Single-residue swaps in a minibinder against an Aureivirga DUF4252 protein

The target was a DUF4252 domain-containing protein from Aureivirga, possibly one domain of it, with the sequence: MRKLVTKFTWLFVIAFVAMSCSSKPSLQKFFVDNQNNDNFIVIDIPSSTLLNFSDDITEDEKKTIQSFRKINVLALQNDENKNEALYDSSKKSLKEIFKDENKYKPLIQTTSKKGSFDVYFEGTDKNIDEVIVFGYEKNMGLLVARVIGDDMNLGKITKVINKIKPNEDGMNSLGNLLKQNIDLDKIK

The starting design was a 64-residue minibinder: NNRFYFFIILVLLAVILAIKAKGGPSFDEFRKKLEDLIEEVFSGDGDEEDIKKKIEELIKLFKQ

Predicted structure:
């Protein structure tokens, strides 16, 4: 009887070790591994560039919205197939990561013959914890983006959405800077 | 070239959509308009001024 208990104990140890030794790529690892790769353009977009507060916002509402700090974008150009190998490997890795439908729930999935643009969230419909954007098109390239926060709860932010308005001047300024810098590898 | 710039702008619009919350009064309209814009950018045939106009329409819809 003690040998049978030992046999089951060994089976649990082996299963636990196998779970701990998973080498599947994670989204965090993808960002860390690629933000030092010169072929990836790294773009950090402050939330204040996109959003302004209404005049009647309270300090608690402002703190809730300010917990959304920035959007962190990794972008890879592939015009004229200049980054084809990195495009293919990155697309494969990210597609594998987003197969976890329990973790990454779709908000938009726009798939065409030419490419895909997918928006995922983590959490619940009522309490969104994170938003991730993954898009690719062979002749444009590939991007992955995530919202970066400080104790952020997107579900709470959406409840005060009427206290947020677009920053049109910030969006226009960002758009002009991106247009100028993306065309000429200046964003490094 | 301009297609990749618009590709980045689509990211910003997608985050705005996510903030707007599922089931809000204009969420479905915003989503459908964003999906149409994605198709135009991905087609390669889109007119730059038409794309810019549609981006402005989406920003105005967010205010509602």
């Amino acid at each position: 009887m003690r040998k049978l208990v030992t046999k089951f104990t060994w089976l649990f140890v082996i299963a636990f070790v196998a779970m701990s030794c998973s080498s599947k790529p994670s989204l965090q690892k993808f960002f860390v591994d690629n933000q030092n790769n010169d072929n990836f353009i790294v773009i950090d977009i402050p939330s204040s560039t996109l959003l302004n507060f209404s005049d009647d916002i309270t300090e608690d509402e402002k703190k809730t919205i300010q917990s959304f700090r920035k959007i962190n974008v990794l972008a890879l150009q592939n015009d004229e197939n200049k980054n084809e190998a990195l495009y293919d490997s990155s697309k494969k890795s990210l597609k594998e990561i987003f197969k976890d439908e329990n973790k990454y729930k779709p908000l938009i999935q726009t798939t065409s013959k030419k490419g895909s643009f997918d928006v995922y969230f983590e959490g619940t419909d009522k309490n969104i914890d994170e938003v991730i954007v993954f898009g690719y098109e062979k002749n444009m390239g590939l991007l992955v983006a995530r919202v970066i926060g400080d104790d952020m709860n997107l579900g709470k932010i959406t409840k005060v959405i009427n206290k947020i308005k677009p920053n049109e001047d910030g969006m226009n300024s960002l758009g002009n800077l991106l247009k100028q810098n993306i065309d000429l590898d200046k964003i490094k | 070239n301009n297609r990749f710039y618009f590709f980045i702008i689509l990211v910003l619009l997608a985050v705005i959509l996510a903030i707007k919350a599922k089931g809000g009064p204009s969420f479905d309209e915003f989503r459908k308009k964003l999906e149409d814009l994605i198709e135009e950018v991905f087609s390669g045939d889109g007119d730059e001024e038409d794309i810019k106009k549609k981006i402005e329409e989406l920003i105005k819809l967010f205010k509602q």

The site was a largely hydrophobic surface formed by target strands, carrying I71, F117, V133 and L143, and by helices carrying L50, I161, M171 and L178. The binder laid its first helix along this surface. Its second helix reached target I108, T110 and the stretch around F117, and its third reached the region of target P166.

All structures and effects on binding described here were computed, and none was measured in an experiment. Each mutant carried one swap in the binder and was compared with the baseline, the best design up to that point.

The first mutant changed Y to Q at position 5, in the first helix, where the tyrosine lay against target G175, L178 and K179. Predicted affinity was essentially unchanged, and the starting design remained the baseline. The glutamine gave up that packing and formed a hydrogen bond to the backbone of target G175. Either the bond compensated or the ring had contributed little.

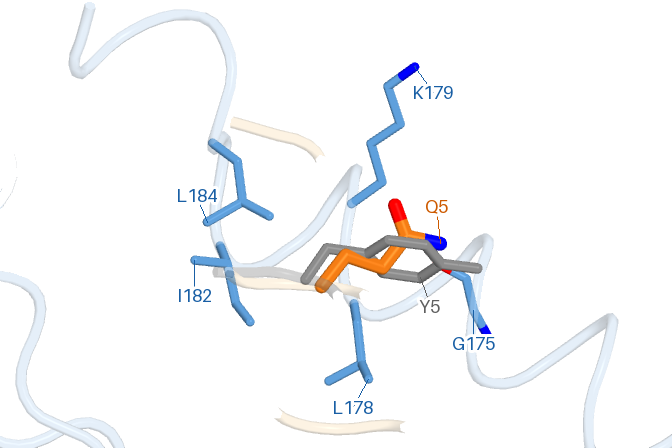
Y to Q at position 5 near target G175, L178 and K179, with the old side chain in gray, the new one in orange and target residues in blue. Dashes in these pictures mark polar contacts in a single prediction; the discussion ignores those that don't recur across predictions.

In the second helix, E39 rested on target T110. The swap of E to F at position 39 was expected to reduce affinity and was dropped. The phenylalanine met target loop residue S112 instead of T110. A large nonpolar ring probably found little to bury against these small polar side chains.

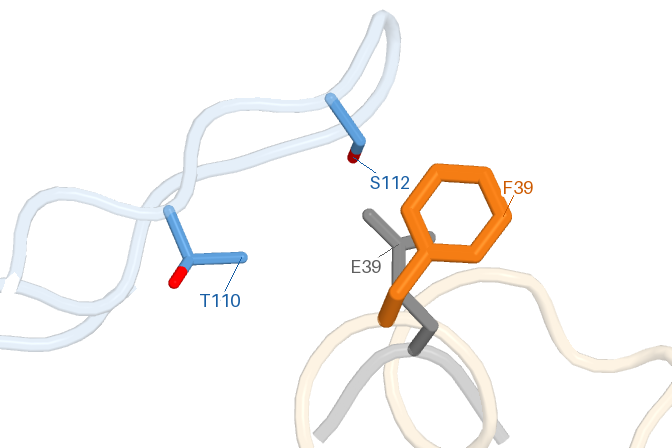
E to F at position 39, with target T110 and S112.

Y to K at position 5 again removed the ring from target G175, L178 and K179. By the model, this mutant was about as likely to bind as the baseline, which was retained. The lysine only grazed target G175, while binder A14 gained a contact with target V119. With no substitute hydrogen bond this time, the result suggested that the tyrosine's packing was dispensable.

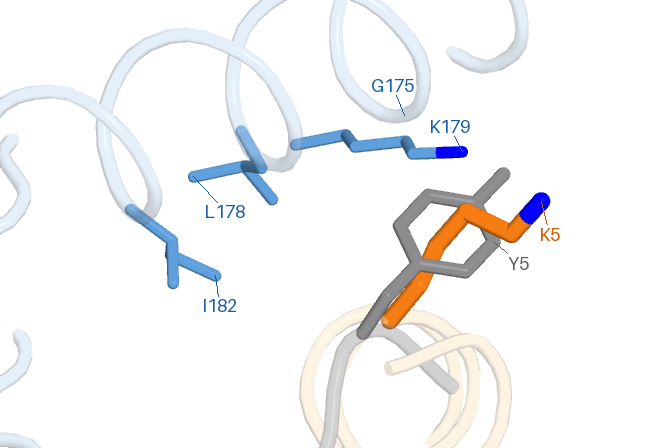
Y to K at position 5, with target G175, L178, K179 and I182.

L34, in the second helix, packed against target I108. With L to Y at position 34, the modelled interface deteriorated, and the leucine was kept. The tyrosine reached both I108 and F117 of the target, but binder A14 lost its contact with F117. The larger ring may have crowded a spot shared with the first helix.

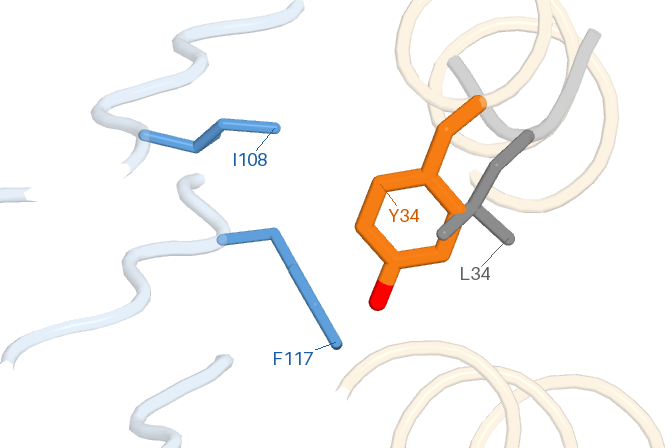
L to Y at position 34, with target I108 and F117.

The next swap was L to I at position 12, a first-helix residue seated against target I45 and L50. Predicted affinity increased, and this mutant became the baseline. The isoleucine had the same partners, and binder A14 picked up target V119, as it had without benefit in the K5 mutant. The contacts therefore did not explain the gain, although the β-branched shape may have fitted this aliphatic patch more closely.

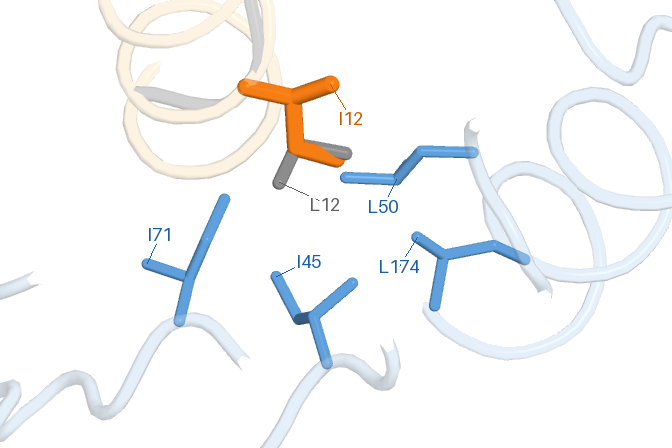
L to I at position 12, with target I45, L50, I71 and L174.

Further along that helix, L17 touched target L107 and I108. The swap of L to K at position 17 left the design far less likely to bind, by the model, and was discarded. The lysine made no stable target contact and the binder shifted its pose. Binder Y5, F7 and A14 lost contacts with target K179, L142 and V119, respectively. A charge beside this hydrophobic patch was probably costly enough to unsettle the whole helix.

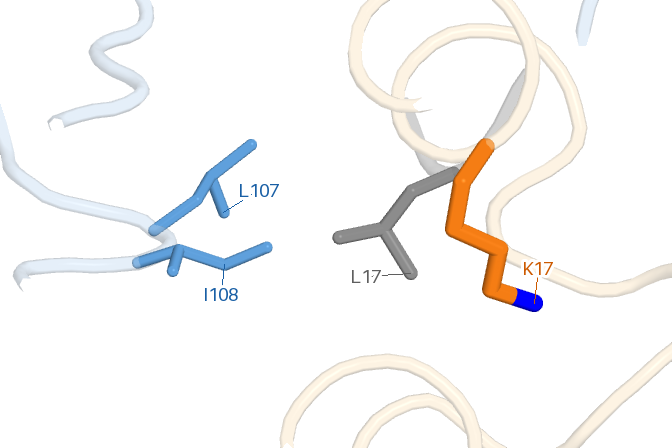
L to K at position 17, with target L107 and I108.

Near the binder's N-terminus, F4 covered target A75, L76, Q77 and M140. Changing F to T at position 4 decreased predicted affinity, so the baseline stood. The threonine left those partners and touched only target I182. It was apparently too short to fill the space that the ring had occupied.

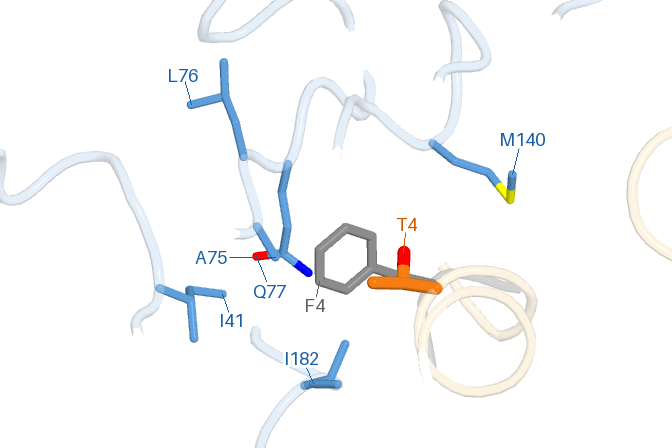
F to T at position 4, with target A75, L76, Q77, M140 and I182.

V to A at position 15 shortened a first-helix side chain that packed on target I71 and V147. The modelled interface was neither better nor worse, and the valine stayed. The alanine only brushed target I71, V131, V133 and V147. Binder I8, V11 and A14 gained contacts with target L143, F117 and V133, while binder F7, A14 and I19 lost others. This redistribution may have offset the missing bulk.

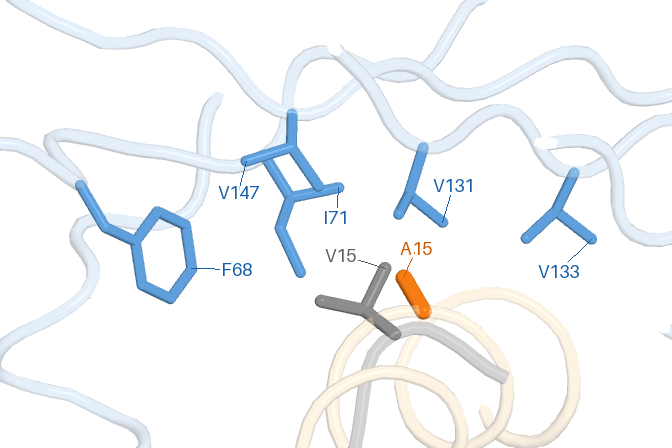
V to A at position 15, with target I71, V131, V133 and V147.

Another mutant carried L to T at position 17, replacing the leucine beside target L107 and I108. It was expected to leave affinity much as it was and was not adopted. The threonine made only marginal contact with target I108. Binder K22 gained target I128, while binder A14, A21 and L34 lost contacts. Since most of the leucine's packing could be spared, the lysine's penalty more plausibly came from its charge or length.

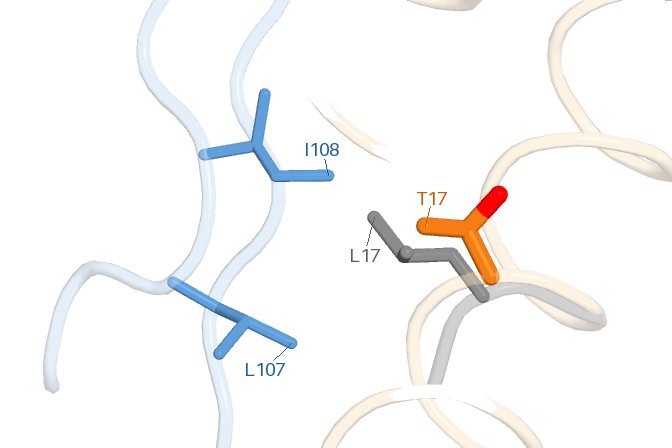
L to T at position 17, with target L107 and I108.

In the third helix, I59 lay against target P166 and M171. After the swap of I to T at position 59, predicted affinity held steady, and the baseline was unchanged. The threonine kept P166 but lost M171. Its similar branched shape may have preserved enough of the packing.

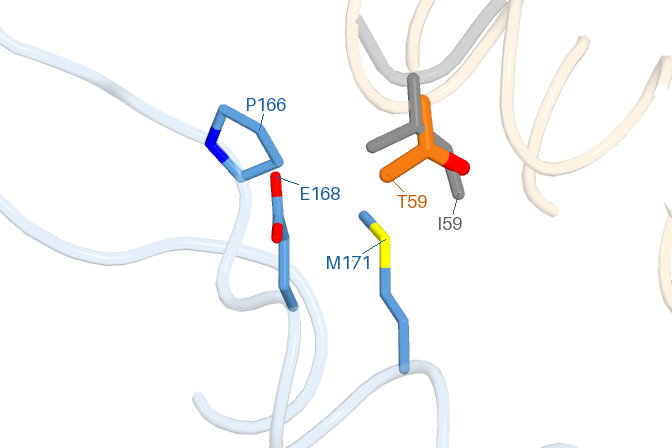
I to T at position 59, with target P166, E168 and M171.

F to V at position 27 removed a second-helix ring that touched target L107. The model rated the mutant about as likely to bind, and it was not carried forward. The valine had no lasting target contact, and binder A14, A21 and K22 also lost some packing. Binder R31, however, gained a hydrogen bond to the backbone of target L107, which may have compensated.

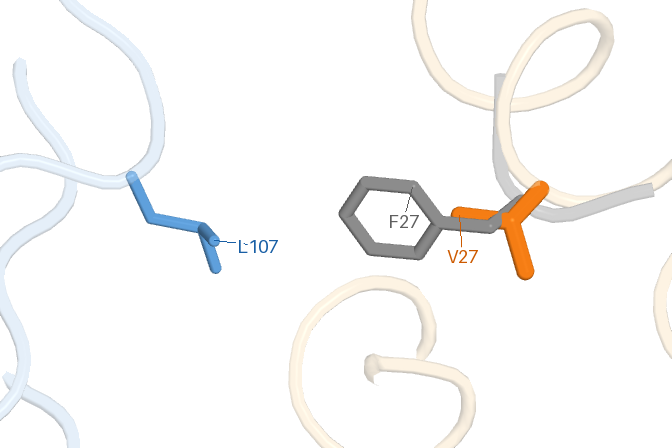
F to V at position 27, with target L107.

V11, in the middle of the first helix, faced target strand residues V133 and L143. The modelled interface improved with V to A at position 11, and this design, which also carried I12, became the baseline. The alanine kept both partners and added target F117. Binder I8, K22 and F27 gained contacts with target A75, I128 and I108, while binder L10, A14 and V15 lost some. A smaller side chain probably let the helix settle more comfortably on the strands, and alanine's preference for helices may also have helped.

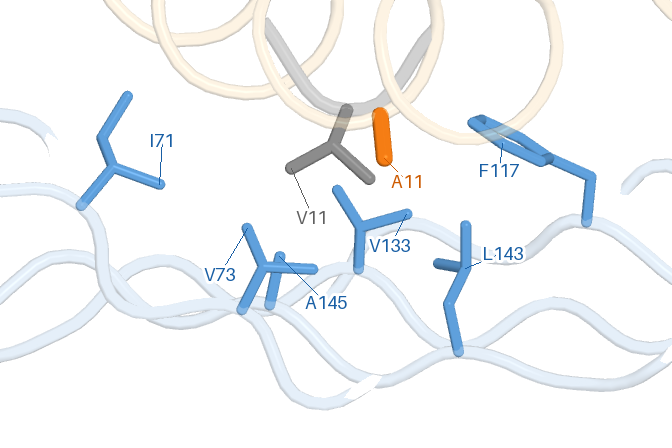
V to A at position 11, with target F117, V133 and L143.

In the second helix of this baseline, F30 packed against target I108. The swap of F to R at position 30 was expected to reduce affinity and was set aside. The arginine found no steady partner on the target. Binder F4, A18 and I19 gained contacts, but binder K22 left target F121 and I128, and binder Y5 left target K179. As at position 17, a long charged side chain seemed poorly suited to the surface around I108.

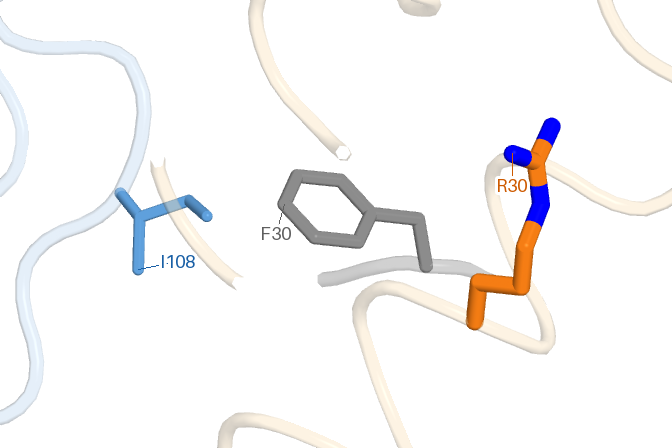
F to R at position 30, with target I108.

K22, in the loop after the first helix, packed on target L107, F121 and I128 and formed a salt bridge with target D125. K to F at position 22 made no appreciable difference to predicted affinity, and the lysine was kept. The ring lay against target L107, D125 and I128, without the salt bridge or the F121 contact. Elsewhere, binder Y5 bonded to the target G175 backbone, binder V15 reached target V131, and binder K52 came close to the like charge of target K179. These gains and losses may have cancelled.

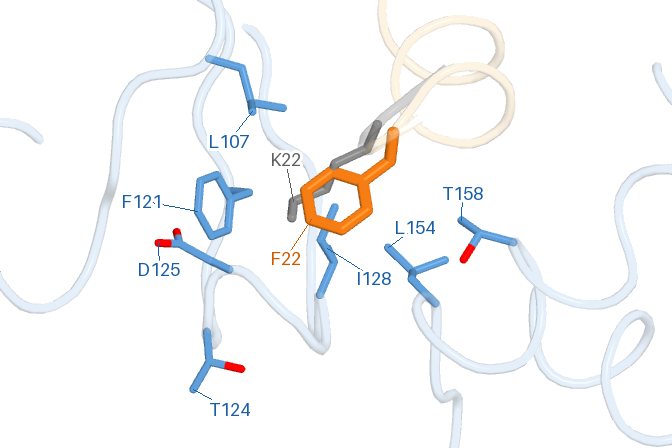
K to F at position 22, with target L107, F121, D125 and I128.

At the end of the second helix, F42 rested on target G115, S116, E137 and M140. With F to Q at position 42, the design was less likely to bind, by the model, so the baseline remained. The glutamine kept E137 and formed hydrogen bonds to the backbone of target S116 and Y136, but lost G115 and M140. Binder F7 and L34 also lost target L142 and F117. The new bonds apparently could not replace the broad surface of the ring.

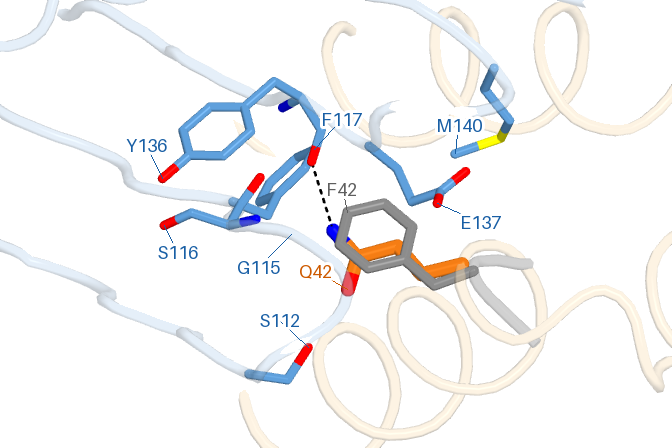
F to Q at position 42, with target G115, S116, Y136, E137 and M140.

Y to A at position 5 trimmed a tyrosine that now packed on target L178, K179 and I182 and hydrogen-bonded to target D183. Predicted affinity stayed about level, and the swap was not kept. The alanine only skimmed target L178 and I182, while binder F4 gained target G141. Together with the glutamine and lysine mutants, this suggested that position 5 contributed little despite its contacts.

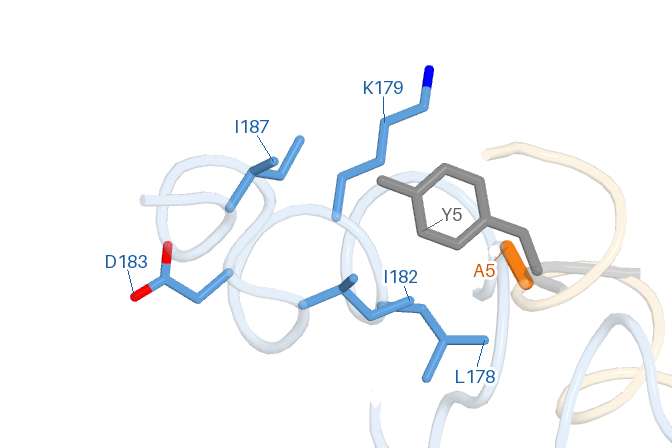
Y to A at position 5, with target L178, K179, I182 and D183.

A to S at position 11 added a hydroxyl where the alanine met target F117, V133 and L143. The modelled interface was comparable, and the baseline kept its alanine. The serine touched the same residues. Small size therefore seemed to matter more here than strict hydrophobicity.

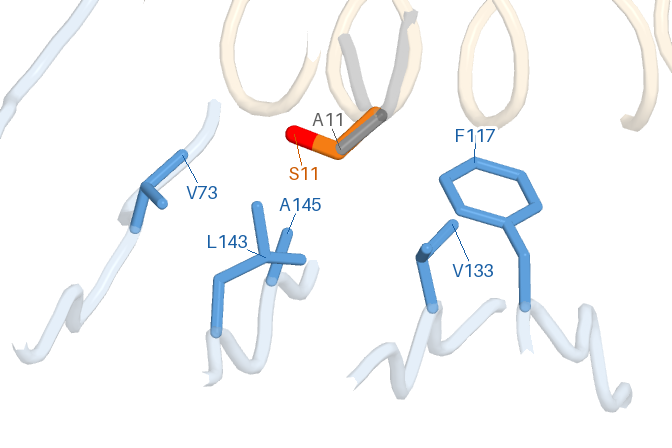
A to S at position 11, with target F117, V133 and L143.

The best design combined L to I at position 12 with V to A at position 11. It had a confidently modelled interface and higher predicted affinity than the starting design, and its sequence was: NNRFYFFIILAILAVILAIKAKGGPSFDEFRKKLEDLIEEVFSGDGDEEDIKKKIEELIKLFKQ

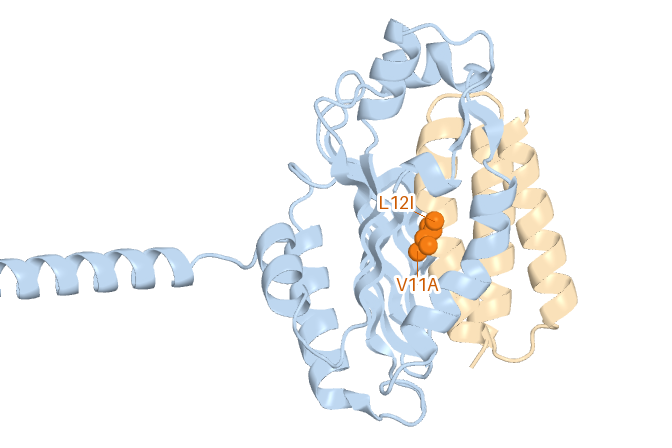
The final complex, with the target in pale blue, the binder in pale orange and the side chains that differ from the start as orange spheres.

Overall, the predictions favored a closely fitted, mostly nonpolar first helix. They preferred a small residue, alanine or serine, at binder position 11 over target F117, V133 and L143, and isoleucine over leucine at position 12 against target I45 and L50. They also favored keeping the rings of binder F4 and F42, which both met target M140, and of binder F30 beside target I108. Binder F7, across the target strands, and F62, near target P166, packed extensively but were not tested. Positions 5, 15, 17, 22, 27 and 59 each tolerated at least one substitution, so a contact alone did not mark a residue as important.

The predictions disfavored long, positively charged side chains near target I108, at binder position 30 and especially 17. They also argued against replacing F4 or F42 with smaller polar residues, even where hydrogen bonds resulted, and against introducing tyrosine at position 34 or phenylalanine at position 39.